Substitutions in a minibinder against a conjugal transfer protein

The target is a conjugal transfer protein from Sulfolobaceae, or possibly one domain of it.

Target sequence: MEESEKYLLALLKASWEDEAKLTLNEIQFIMFLLEKELGVELNLDFTPSIFGPYSLNLKETLKRLVSQGIVEVIKSVSLSTFDIYVLRNNVEVEIEDNVMNFFRYWIRKDYYEIFKYLLVSYGSYFDTPMTRR

Starting binder: SFYEFGLILLGNVARIFEEGTPEIQQAAATYIKKLIAYLKDLVDKYGDPEIEEVYNLAKKILKEWEERNN

In silico complex, binder last:
Amino acid sequence: MEESEKYLLALLKASWEDEAKLTLNEIQFIMFLLEKELGVELNLDFTPSIFGPYSLNLKETLKRLVSQGIVEVIKSVSLSTFDIYVLRNNVEVEIEDNVMNFFRYWIRKDYYEIFKYLLVSYGSYFDTPMTRR
Amino acid sequence: SFYEFGLILLGNVARIFEEGTPEIQQAAATYIKKLIAYLKDLVDKYGDPEIEEVYNLAKKILKEWEERNN
Repeated sequence: MEESEKYLLALLKASWEDEAKLTLNEIQFIMFLLEKELGVELNLDFTPSIFGPYSLNLKETLKRLVSQGIVEVIKSVSLSTFDIYVLRNNVEVEIEDNVMNFFRYWIRKDYYEIFKYLLVSYGSYFDTPMTRR
Repeated sequence: SFYEFGLILLGNVARIFEEGTPEIQQAAATYIKKLIAYLKDLVDKYGDPEIEEVYNLAKKILKEWEERNN
């Protein structure tokens, strides 16, 4: 299991335990904050977008987990960035307690609070179209 | 669907302009200027009335904030 997949599953596990529902956008934000603020190096290669920091690698990992039946996607009626990703069943994943507490802290914030924090602290990641891949 | 997305982002910016500290408001102003430029390119490219409505609303939100703070 790749390191990024392990931390992503841990985030989704925290969300499952808290009965929180995370959109793709929020998952991108929280995994970005994990790398930037806890220094966990997952090589996700976050780049700026008009929707904030974005990792294609993370999106591809989510798609793989959906195709494997581990994660369910609840499609948004509007945009895929608002698609909700949830675990179908609880998972066993070993993750540092400080990381789980970090995830719990952020999943309990509403989108506005996360957006506001990122805008002030990481505003350069809310830009287009500097580096499209 | 684009209209719904635009309303969420613009709602967040408008809320910052009403409730935020000056530092946070300035960050939101910087962002909405980039969003306005992005929307203008989309309006020019596609001519979609929904995109144009979001573009005009974004400009209005920024203009009203600038008038209150200048």

Every structure and binding outcome described here is a computed prediction, not a measurement.

1. Binder Y31, on helix 2, hydrogen-bonds to the backbone of target I50 and lies against I50, F115, L119 and F126. How does Y31->M compare with the starting design? Result: It ranks far worse, with no reliable bound structure. Methionine is hydrophobic but lacks the ring and hydroxyl, either of which may matter here. The starting design remains the incumbent.

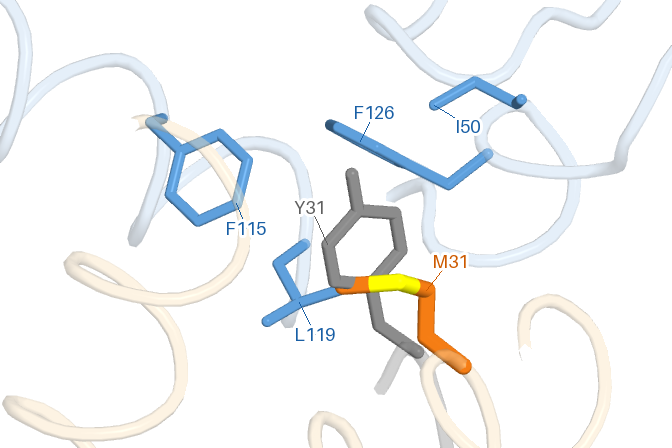
Y31->M beside target I50, F115, L119 and F126, with the old side chain gray, the new one orange and target residues blue. Only one of the repeated predictions is pictured each time, with dashes for its possible hydrogen bonds; a bond that most other predictions lack is treated as absent in the text.

2. On binder helix 2, E23 grazes target V120, A27 grazes target L119 and V120, and L35 rests on target I50. What do E23->L, A27->G and L35->F do together? Result: Predicted affinity falls sharply, and the binder's placement becomes uncertain. Glycine may loosen the helix or phenylalanine may crowd the interface, but no single substitution can be blamed.

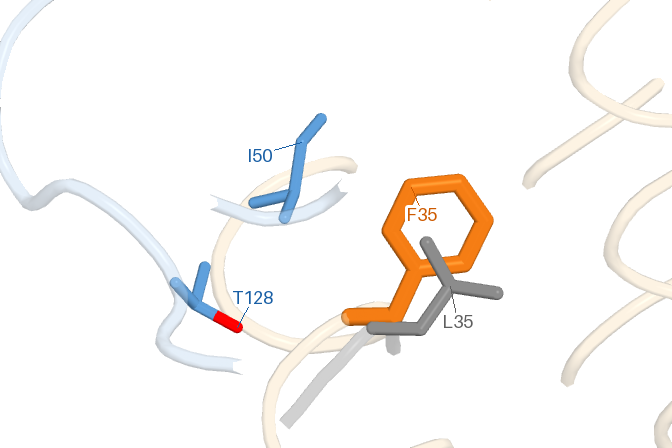
L35->F with target I50 and T128.

3. Binder E4, early in helix 1, sits against target loop residue S78. What follows from E4->N? Result: The variant comes out far ahead in the prediction and becomes the incumbent. N4 makes no lasting contact with the target, so its contacts do not explain the gain.

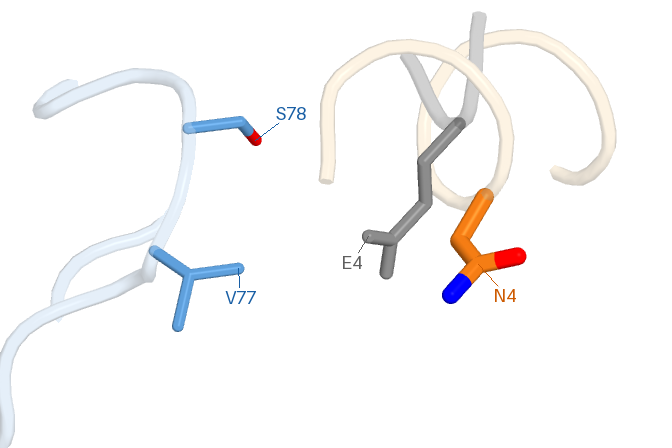
E4->N with target V77 and S78.

4. The binder's terminal S1 brushes target V77 and S78, its F5 now meets target S76 and F82, and its Y38 lies on target I50 and T128. How do S1->F, F5->V and Y38->V fare? Result: The combination ranks far worse and yields no dependable complex. Shrinking aromatic side chains on both helices probably removes useful packing, though the effects cannot be separated.

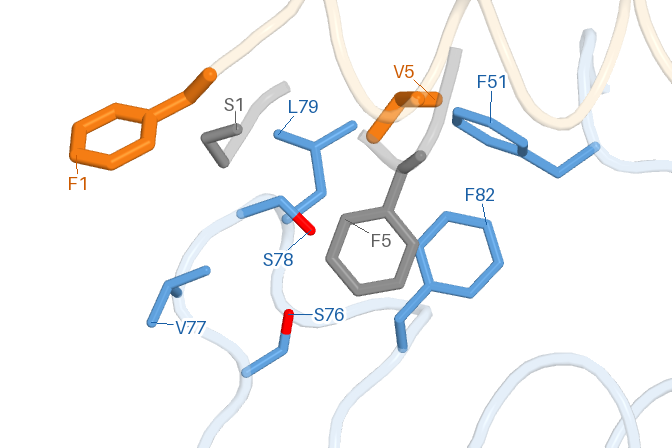
F5->V and S1->F with target F51, S76, V77, S78, L79 and F82.

5. What if only binder F5, against target S76 and F82, is changed, by F5->I? Result: Predicted affinity drops steeply. I5 still reaches target F51, L79 and F82, which suggests that hydrophobic contact alone is insufficient and that a flat ring fits better than a branched chain.

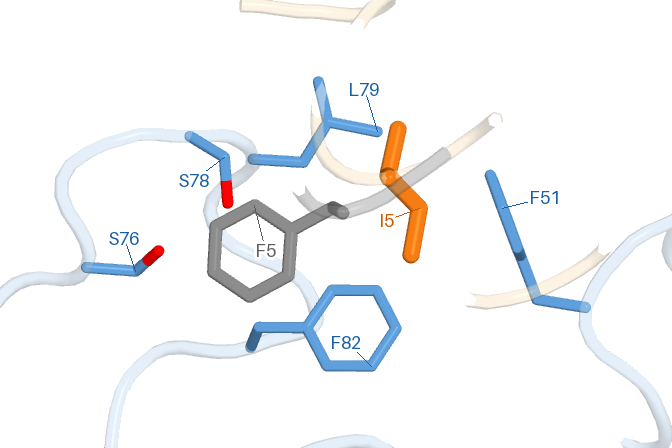
F5->I with target F51, S76, S78, L79 and F82.

6. Binder R15, on helix 1, leans on target Y112. What does reversing its charge with R15->E do? Result: The design falls far behind in the prediction, with no trustworthy binding geometry. Arginine's long, positive side chain can lie favorably along an aromatic ring, an arrangement glutamate probably cannot reproduce.

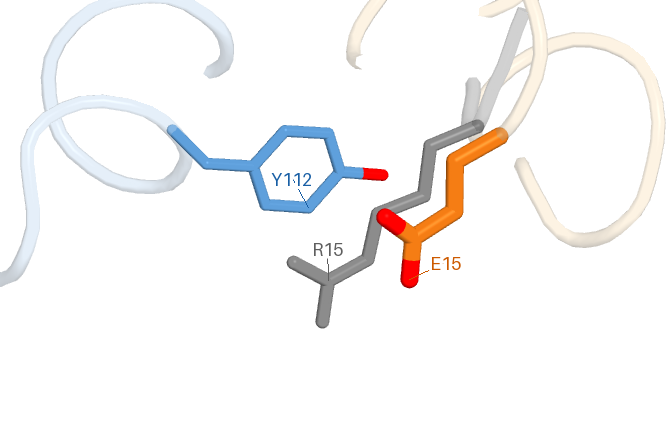
R15->E, laid onto the earlier design's pose, with target Y112.

7. Binder E23 only skims target V120. How does E23->I rank? Result: Far worse than the incumbent. I23 finds no consistent partner on the target. An exposed hydrophobic group or a less stable helix could be the cost, but the contacts leave the size of the loss unexplained.

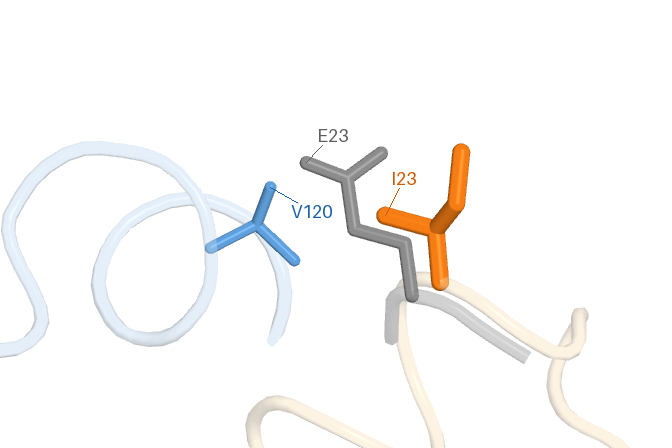
E23->I with target V120.

8. Binder N12, within helix 1, contacts target Y112 and F115. What is the effect of N12->P? Result: The ranking is about level, and the incumbent stays. P12 meets target Y111 and F115, binder V13 gains contact with F115, and binder A27 loses its packing on target V120. These shifts may offset one another, although proline usually strains a helix.

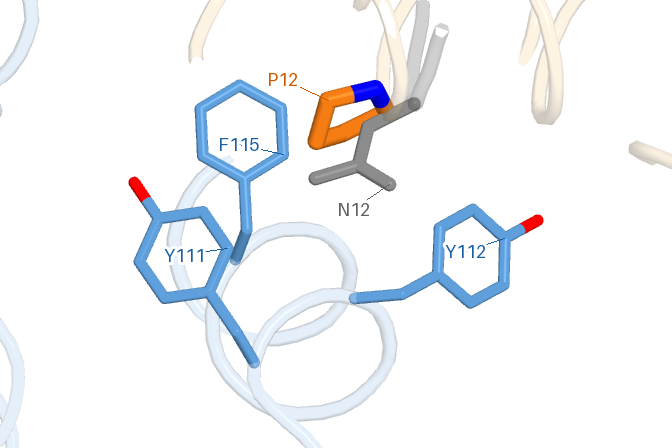
N12->P with target Y111, Y112 and F115.

9. In the incumbent, binder I8 on helix 1 has no persistent target contact. What happens with I8->F? Result: Predicted affinity rises, and F8 joins N4 in the incumbent. The ring settles against target F82 and Y111, while binder N12 picks up target Y111 and binder V13 picks up target F115. The larger side chain seems to bridge a gap to this aromatic surface.

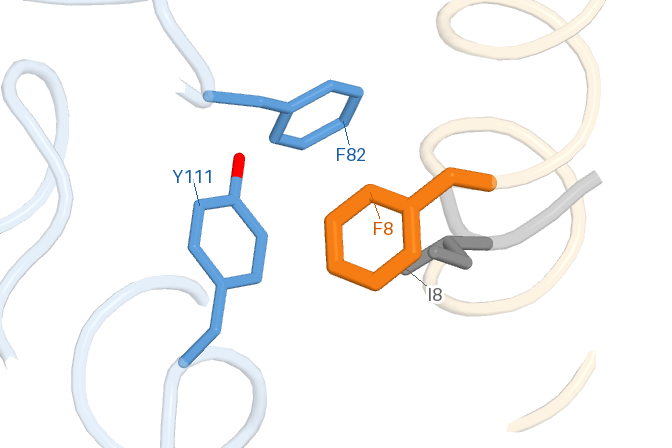
I8->F with target F82 and Y111.

10. With binder F8 resting on target F82 and Y111, how does F8->E compare? Result: It ranks far worse, and no convincing bound arrangement emerges. A carboxylate is costly to bury among aromatic rings, which plausibly explains why both isoleucine and phenylalanine serve better.

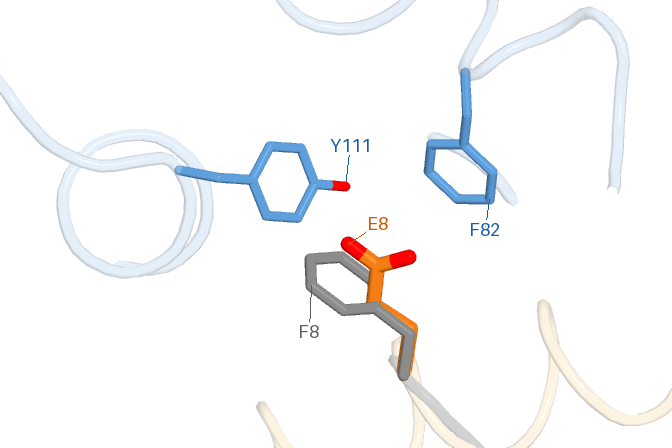
F8->E with target F82 and Y111.

11. Binder S1 now shares a backbone-to-backbone hydrogen bond with target S78, while binder R15 lies on target Y112 and binder E19 just reaches it. What comes of S1->V, R15->D and E19->I? Result: A large fall in predicted affinity, with the binder's position unresolved. The acidic residue at 15 recalls trial 6, but the other substitutions may also contribute.

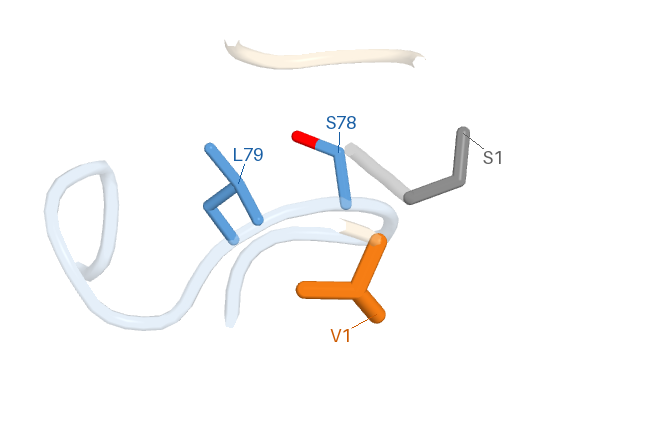
S1->V with target S78 and L79.

12. Binder V13, on helix 1, presses against target F115. Where does V13->R place the design? Result: Far behind in the prediction, without a credible complex. A long, charged side chain is probably hard to accommodate where compact valine meets a nonpolar ring.

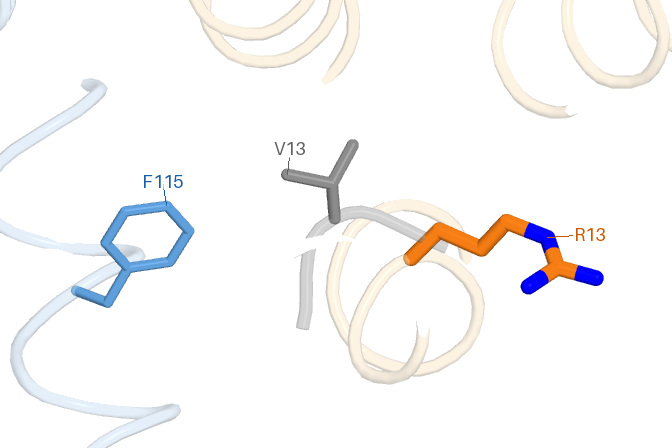
V13->R, laid onto the earlier design's pose, with target F115.

13. Binder E19, late in helix 1, makes only glancing contact with target Y112. What does E19->V do? Result: The variant ranks far worse. V19 touches Y112 just as lightly, and the distant backbone hydrogen bond between binder S1 and target S78 disappears. Valine's weaker helix preference might shift the binder's seating, but the local contacts offer no explanation.

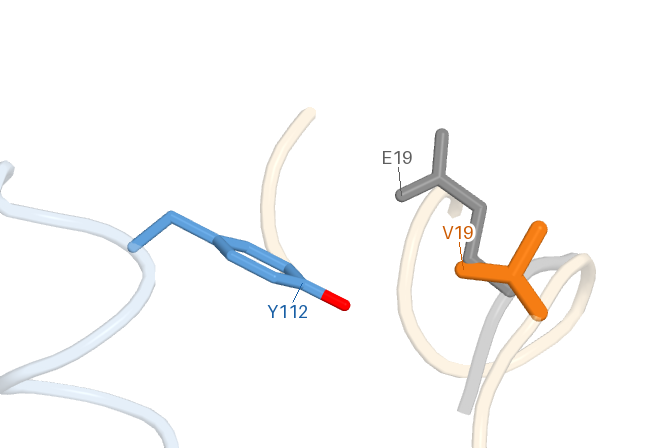
E19->V with target Y112.

14. Binder R15 still rests on target Y112. How does R15->E fare now that the incumbent carries F8? Result: Predicted affinity again falls heavily, and the binder cannot be placed with confidence. The added aromatic packing apparently does not compensate for this charge reversal.

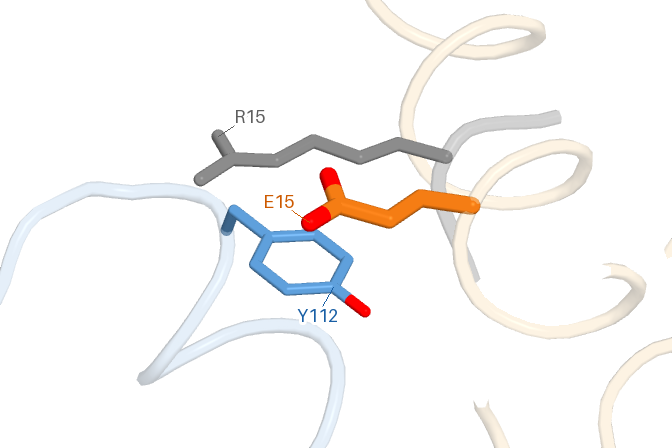
R15->E with target Y112.

15. Binder N4 grazes target S78, binder L9 contacts target F51 and F115, and binder I24, on helix 2, lies against target K116 and V120. What do N4->E, L9->I and I24->E produce? Result: The design ranks better and becomes the incumbent. E4 now rests on target L79, and I9 on target F51 and Y111. E24 keeps its predecessor's neighbors and adds a salt bridge to K116, while binder E23 settles onto V120. The charge pairing is a plausible contributor, but no variant isolates it. The return of E4, replaced to advantage in trial 3, may reflect a changed context or a cost that the other substitutions outweigh.

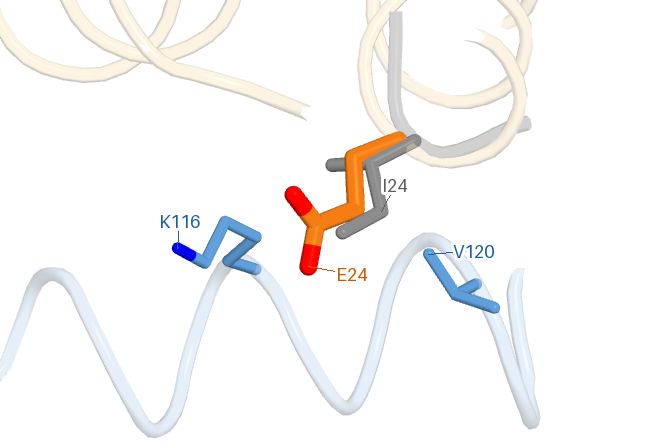
I24->E with target K116 and V120.

16. Binder D41, on helix 2, has no regular contact with the target. What is the effect of D41->R? Result: Predicted affinity is essentially unchanged, so the incumbent keeps D41. R41 only brushes target T128, probably too near the rim of the interface for its charge to matter.

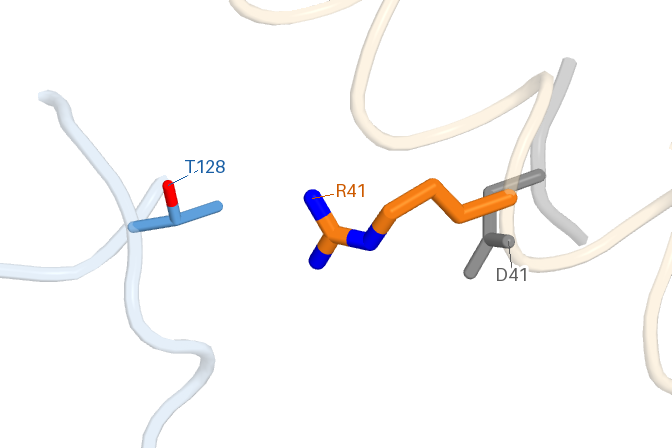
D41->R with target T128.

The best design overall comes from trial 15. It carries I8->F, L9->I and I24->E, and ranks far better than the start.

Final binder: SFYEFGLFILGNVARIFEEGTPEEQQAAATYIKKLIAYLKDLVDKYGDPEIEEVYNLAKKILKEWEERNN

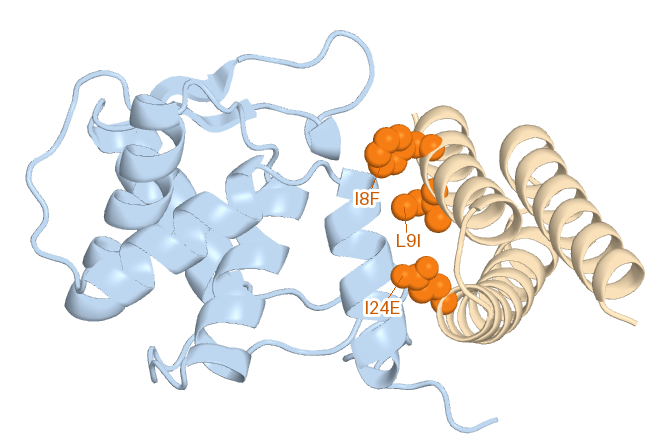
The final complex, with the target pale blue, the binder pale orange and the side chains that differ from the start as orange spheres.

On binder helix 1, the predictions favor aromatic rings at 5 and 8 and aliphatic side chains at 9, 13 and 16, facing target F51, F82, Y111, Y112 and F115. They also favor arginine at binder position 15, against target Y112. On helix 2, they prefer tyrosine at 31, which combines hydrophobic packing with a hydrogen bond to the backbone of target I50.

The best model also pairs binder E24 with target K116 and binder K34 with target D127, and seats binder A27 and Y38 against the target. Support for these is less direct, since positions 9, 24, 27 and 38 change only in combinations, and 16 and 34 are never varied. Binder position 12 tolerates proline and 41 tolerates arginine, while the preference at 4 is unsettled.

The predictions disfavor trading the binder's rings at 5 or 31 for nonaromatic side chains, placing charge at 8 or 13, making 15 acidic, and replacing the peripheral glutamates at 19 and 23 with branched hydrophobic residues.